The target is a fungal peptide-methionine (S)-S-oxide reductase.

Target sequence: MTERATFAAGCFWGVEKAFQKHFKGDNIKTRVGYIGGIDAHPTYKKVCSGITRHAEALTLEYTPSPTINYPILCEFFYRMHDPTTLNSQGPDRGTQYRSAIFAHSPEQAEIARRVTKEVQETRYGRKKIVTEIVWKEEGSAGDNSGGKGIWAGALKWFDAEEYHQKYLDKNPHGYECPSHFLRW

Starting minibinder: GFMEVARQLLNVIDKIEEKLHKDSKKFGKYGGALKFLYQSAFRIRKEKKMRRLLRYAERVLKEIESQ

Co-folded model of the target and the binder:
Amino acid sequence: MTERATFAAGCFWGVEKAFQKHFKGDNIKTRVGYIGGIDAHPTYKKVCSGITRHAEALTLEYTPSPTINYPILCEFFYRMHDPTTLNSQGPDRGTQYRSAIFAHSPEQAEIARRVTKEVQETRYGRKKIVTEIVWKEEGSAGDNSGGKGIWAGALKWFDAEEYHQKYLDKNPHGYECPSHFLRW
Amino acid sequence: GFMEVARQLLNVIDKIEEKLHKDSKKFGKYGGALKFLYQSAFRIRKEKKMRRLLRYAERVLKEIESQ
């Protein structure tokens, strides 16, 4: 049975590369896109303005196994970026580059909080993780309940334009955020 | 003034994006510049800095068009 996880950790080109590389043997399927803002028709230009408050994000489908499950994905998310820089990642500043976990269920939100607490305690000490853990139940705000597409609770996912998909796979020498490296 | 330069700058960046949208190889080479230009265009508050960014954007577009 496939599951879905959605993460924001700065420029989504590097995030997609990091997850695809690490979970190569797990046959994950990824898309990069926009979520968490107020615009129903986001474009790269609009999101780069910061006015929509959408995050650049990665959504992935996976089949749970001994090598991949939601706790493992949450831990890897923390390994591959700096979760302590508010509304920025490396050289990229703006709310679109914020650290966030967009849960697809209340169970995912609970797991995300638990993993975050463990990472805070074991890796960051007094340096505060600022990652937003987002879960909004369906029907909590005049949402498009029952609408088509991908949703994280009440939050609609929007695919980024096709030319953004697998950007670093297609362009190995393209821009890669210098903050996207494994810290452990 | 500032608003006219800002309008000109965004028009140039839109042209850059349009060219890169159609050419994956150029998007690899210039995607970082596109990202930097959009980010910077929405943060700069001074006309002199905006004019400097406009000149940079025009050079990038000219390079893209020459290939």

All structures, and every verdict on whether binding rose, fell or held steady, came from computation rather than measurement.

## Design 1: Lys35→Leu

Lys35→Leu underperformed the starting design, the first reference, by a wide margin in silico. On the binder's second helix, Lys35 lay against the target's Cys11, Trp13 and Tyr175 and formed a salt bridge with Asp92. Leucine kept the aromatic contacts but lost Cys11 and Asp92, suggesting that this site rewards both length and positive charge.

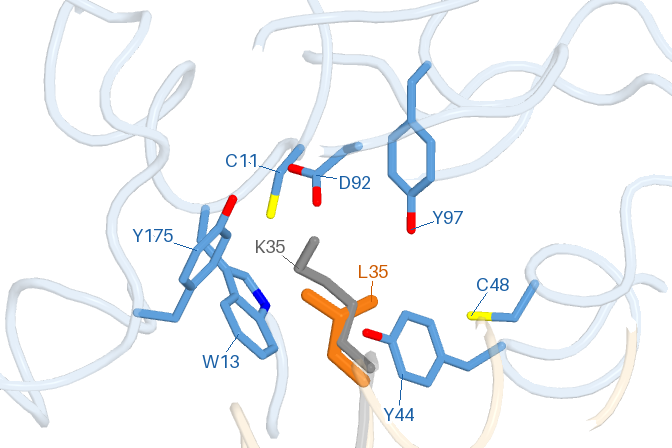
Lys35→Leu near Cys11, Trp13, Asp92 and Tyr175, with the old side chain gray, the new one orange and target residues blue. These views use one predicted model apiece and draw its polar contacts as dashes; the text counts only contacts that most of the models share.

## Design 2: Glu17→His + Tyr38→Trp

Glu17→His + Tyr38→Trp was predicted to weaken binding greatly. In the reference, Glu17 on the first helix hydrogen-bonded to the target's Tyr163, while Tyr38 rested against its Tyr44, Lys45 and Cys48. The variant could not be placed reliably, so neither substitution could be singled out.

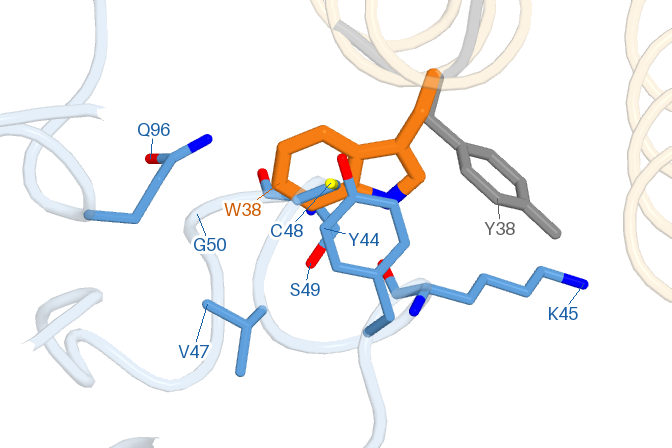
Tyr38→Trp laid onto the earlier pose, near target Tyr44, Lys45 and Cys48.

## Design 3: Gln39→Glu

Gln39→Glu left predicted binding essentially unchanged, and the reference stayed. The binder's Gln39 hydrogen-bonded to the target's Asp92 and Tyr97. Glutamate kept the Tyr97 bond but replaced the other with a like-charge approach to Asp92. A new contact between binder Phe42 and target Lys45 may have offset that cost.

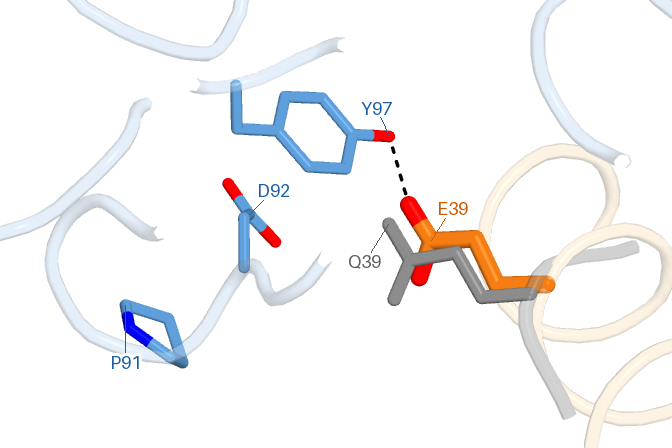
Gln39→Glu beside target Asp92 and Tyr97.

## Design 4: Leu9→Ala

Leu9→Ala outperformed the reference in silico and replaced it. Neither side chain at this first-helix position made steady contact with the target. Elsewhere, the binder's Phe42 gained the target's Lys45, while its Leu34 lost Tyr44. These contacts did not clearly explain the gain, which may have been indirect.

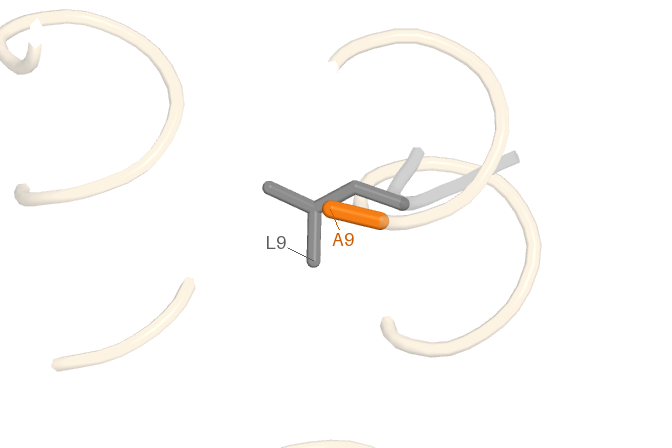
Leu9→Ala, with no target residue close enough to draw.

## Design 5: Glu17→Tyr + His21→Asn

Predicted binding fell sharply with Glu17→Tyr + His21→Asn. Both new side chains touched and hydrogen-bonded to the target's Tyr163, and Tyr17 also reached Tyr44. However, binder Phe27 lost target Trp13, and binder Tyr38 lost target Tyr44. Local gains may have come at the expense of the second helix's fit.

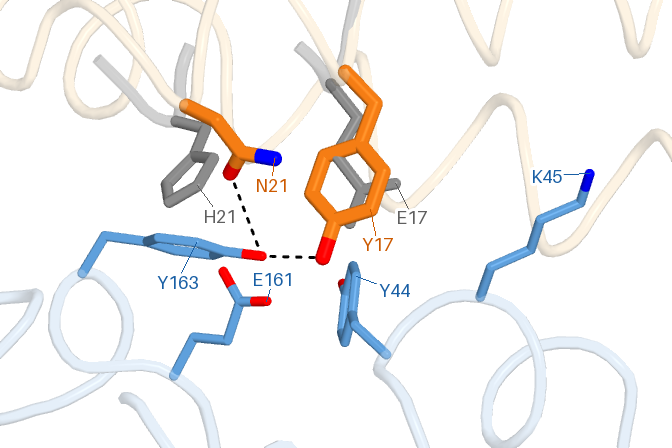
Glu17→Tyr + His21→Asn near target Tyr44, Glu161 and Tyr163.

## Design 6: Leu10→Phe

Leu10→Phe performed on a par with the reference in silico and was not kept. The binder's Leu10 only grazed the target's Lys45, whereas phenylalanine lay against it. Binder Leu34 also regained target Tyr44, but the added contact brought no clear benefit.

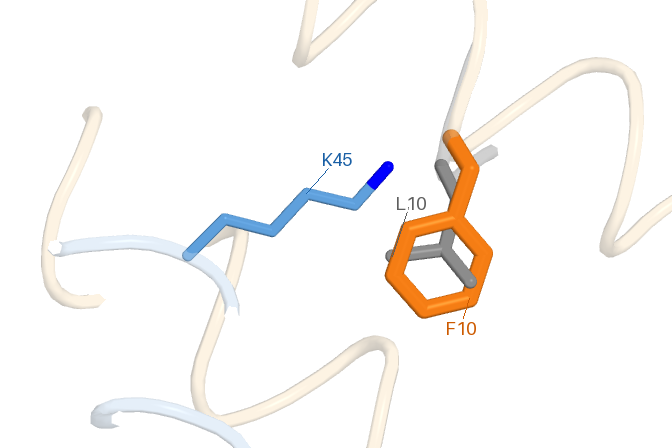
Leu10→Phe beside target Lys45.

## Design 7: Glu17→Asn + Phe27→Leu

Glu17→Asn + Phe27→Leu fell far below the reference in silico. No dependable binding arrangement emerged. The binder's Phe27 had nestled among the target's Trp13, Tyr163, His164 and Tyr167, which a smaller, nonaromatic leucine might cover poorly. The simultaneous loss of Glu17 left the cause unresolved.

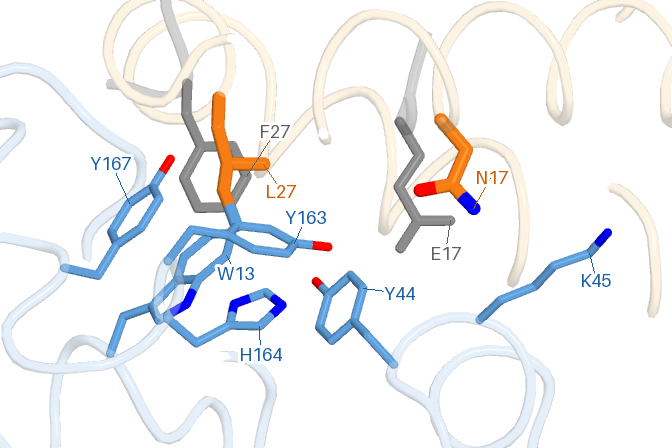
Glu17→Asn + Phe27→Leu near target Trp13, Tyr163, His164 and Tyr167.

## Design 8: Gln39→Asn

Gln39→Asn was predicted to strengthen binding and became the reference, retaining Ala9. The shorter amide gave up the hydrogen bond to the target's Asp92, kept the one to Tyr97, added one to Gln96 and touched Cys48. It seemed to fit this polar patch better than glutamine or glutamate. Elsewhere, binder His21 gained a hydrogen bond to target Tyr163, while binder Phe27 lost its backbone bond to target Tyr167.

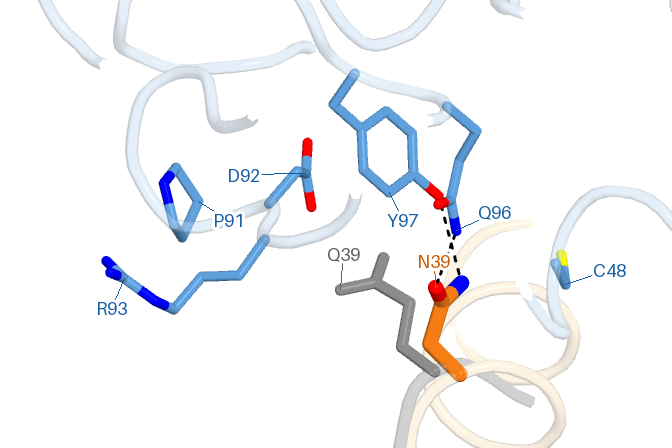
Gln39→Asn among target Cys48, Asp92, Gln96 and Tyr97.

## Design 9: His21→Leu + Gly31→Ala

His21→Leu + Gly31→Ala outperformed the reference in silico, and both substitutions were carried forward. Leu21 gave up histidine's hydrogen bond to the target's Tyr163 but lay against that residue and Glu161. Where Gly31 had only skimmed the target, alanine's methyl group met Trp13, Tyr163 and Tyr167.

The binder's Phe27 withdrew from those same aromatic residues, while its Leu20 and Ser24 settled against Tyr163 and its Lys29 formed a backbone hydrogen bond with the target's Asn171. Closer nonpolar packing plausibly helped, though neither substitution was tested alone.

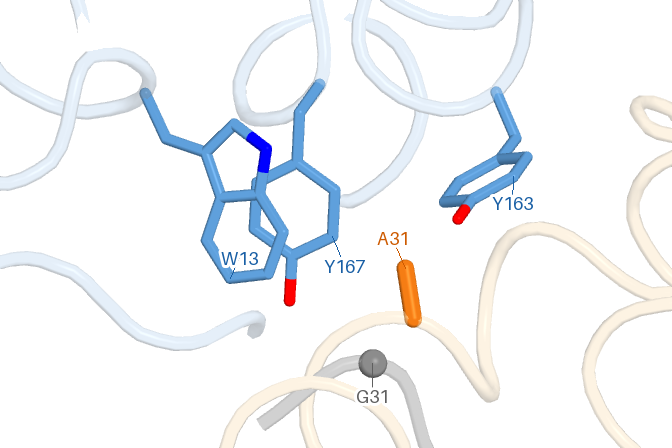
Gly31→Ala beside target Trp13, Tyr163 and Tyr167.

## Design 10: Glu17→Tyr + Phe42→Ser

A large loss of binding was predicted for Glu17→Tyr + Phe42→Ser. Tyr17 touched the target's Tyr44 but lacked glutamate's bond to Tyr163. Phe42 had covered the target's Lys45, Cys48 and Ser49, whereas serine reached only Ser49, hydrogen-bonding to its backbone. The binder also shifted, and its Leu20, Leu21 and Lys29 lost contacts. Either substitution could have been responsible.

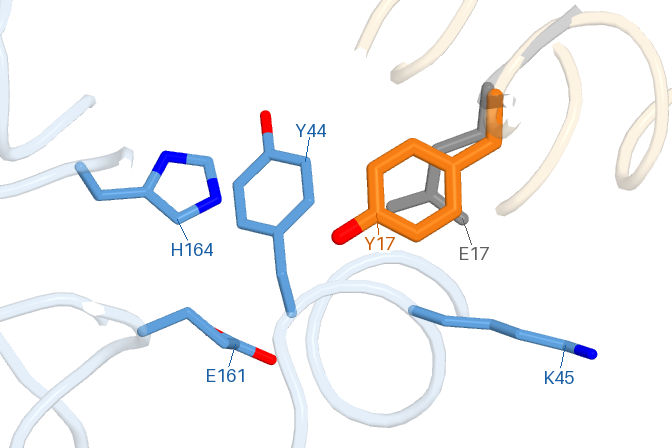
Glu17→Tyr near target Tyr44, Lys45 and Glu161, with the old binder laid onto the new pose.

## Design 11: Glu17→Gln + Arg43→Met

Glu17→Gln + Arg43→Met underperformed heavily in silico. Glutamine removed the like-charge pairing with the target's Glu161, but lost the Tyr163 hydrogen bond and only brushed Tyr44 and Tyr163. At binder position 43, both arginine and methionine made just glancing contact with the target's Arg93. The loss of Glu17 was therefore the likelier cause, although it was not isolated.

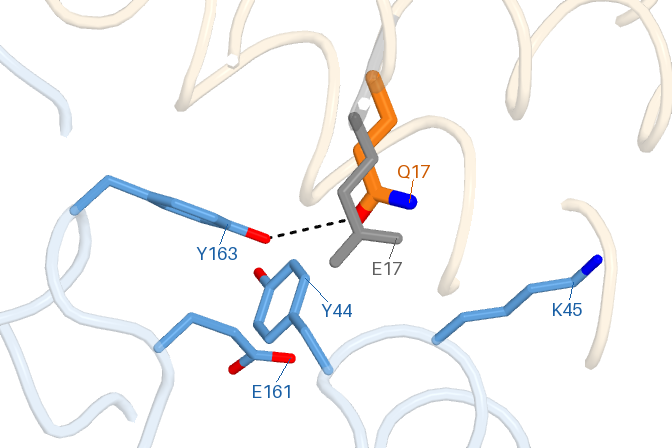
Glu17→Gln near target Tyr44, Glu161 and Tyr163.

## Design 12: Leu20→Phe

Leu20→Phe was predicted to weaken binding. Both side chains on the binder's first helix leaned against the target's Tyr163, so the larger ring gained no new partner. The contacts did not explain the decline.

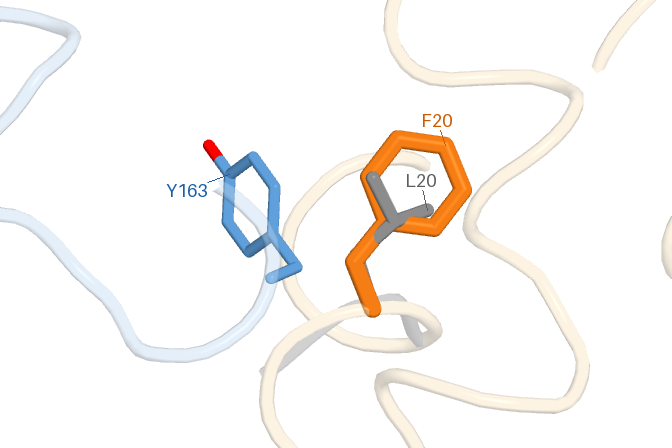
Leu20→Phe beside target Tyr163.

## Design 13: Phe42→His

With Phe42→His, the design trailed far behind the reference in silico. Histidine kept the target's Ser49 but lost Lys45 and Cys48, as serine had. Farther away, the binder's Glu17 and Leu20 lost their packing against target Tyr163. This single substitution suggested that position 42 needs a large hydrophobic face, which a smaller polar ring cannot supply.

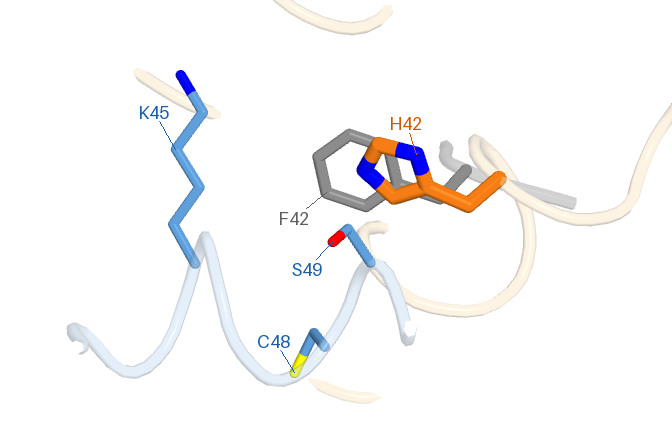
Phe42→His near target Lys45, Cys48 and Ser49.

## Design 14: Leu34→Met

Leu34→Met lowered predicted binding. The binder's Leu34 spanned the target's Tyr44 and Tyr163, whereas methionine touched only Tyr44. Binder Phe27 returned to target Tyr163 and Tyr167, while Glu17, Leu20 and Leu21 on the first helix lost packing. Branched leucine may have filled the space between the tyrosines better than a flexible, linear chain.

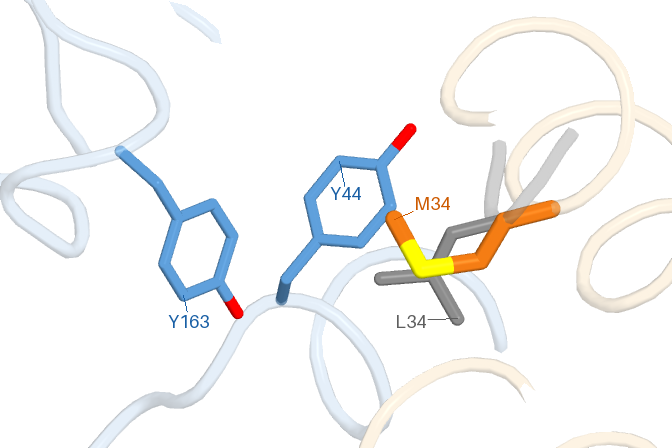
Leu34→Met beside target Tyr44 and Tyr163.

## Design 15: Ser24→Asp

The reference outperformed Ser24→Asp in silico. The binder's Ser24 sat against the target's Tyr163, but aspartate found no steady partner, and the first helix again lost packing. A negative charge may be unwelcome beside this aromatic ring and the target's nearby Glu162.

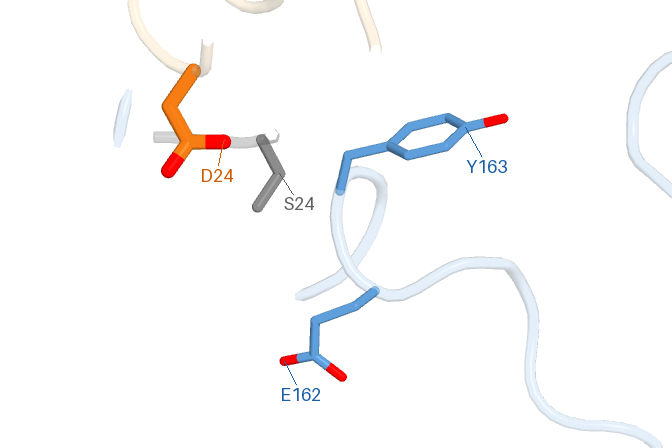
Ser24→Asp near target Glu162 and Tyr163.

## Design 16: Lys29→Gln

Weaker binding was predicted for Lys29→Gln. The backbone hydrogen bond between binder position 29 and the target's Asn171 disappeared, along with some first-helix packing against target Glu161 and Tyr163. Because glutamine has the same backbone as lysine, the side chain may have acted indirectly, through how the binder sat.

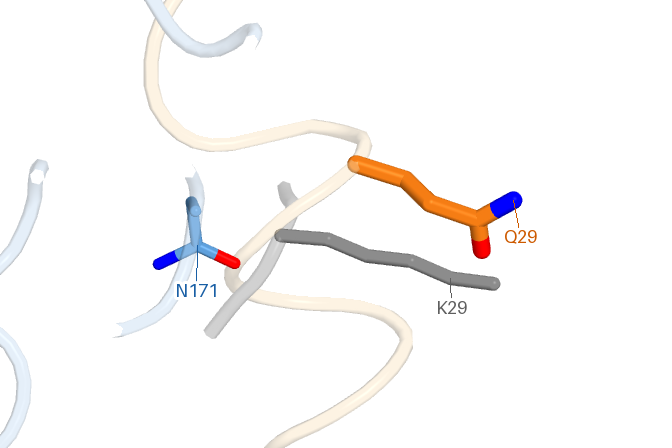
Lys29→Gln beside target Asn171.

## Design 17: Leu10→Met

Leu10→Met underperformed the reference in silico. Like phenylalanine before it, methionine made fuller contact with the target's Lys45 than leucine did. The contacts offered no reason for the drop, but neither replacement suggested that more packing here was useful.

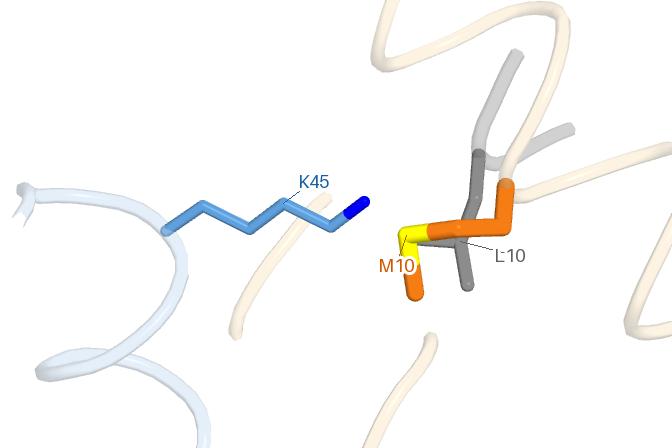
Leu10→Met beside target Lys45.

The best design overall was design 9, carrying Leu9→Ala + His21→Leu + Gly31→Ala + Gln39→Asn. It far outperformed the starting design in silico, and its interface was predicted with confidence.

Final sequence: GFMEVARQALNVIDKIEEKLLKDSKKFGKYAGALKFLYNSAFRIRKEKKMRRLLRYAERVLKEIESQ

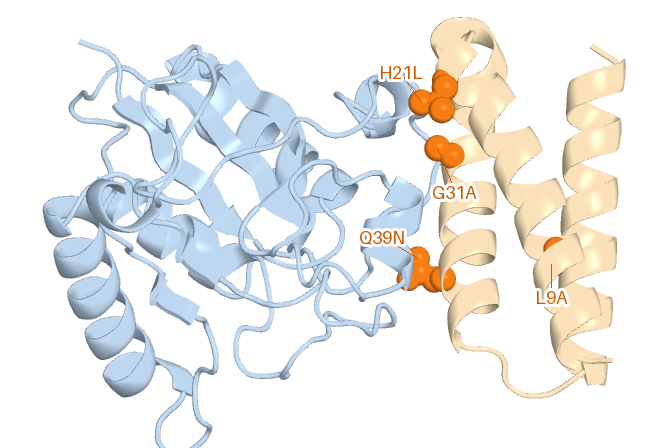
The final complex, with the target pale blue, the binder pale orange and side chains that differ from the start as orange spheres.

Against this target, the predictions favored close, mostly nonpolar packing around Trp13, Tyr44, Tyr163 and Tyr167. The binder supplied it through leucines at 20, 21 and 34, a small neutral Ser24, and Ala31, although Leu21 and Ala31 were only assessed together. Binder Tyr38 and a large hydrophobic Phe42 covered the target helix from Tyr44 to Ser49. Away from the interface, alanine was preferred to leucine at binder position 9.

The favored polar residues were a long, positive Lys35 reaching target Asp92, a short Asn39 amide bonding to target Gln96 and Tyr97, and Lys29 near target Asn171. Binder Asp14 formed a salt bridge with target Lys45 but was never varied. Glu17 appeared worth keeping despite the target's nearby Glu161, since every design replacing it fared far worse, though always with a second substitution.

The predictions argued against leucine at binder position 35, smaller polar residues at 42, aspartate at 24, phenylalanine at 20, glutamine at 29 and methionine at 10 or 34.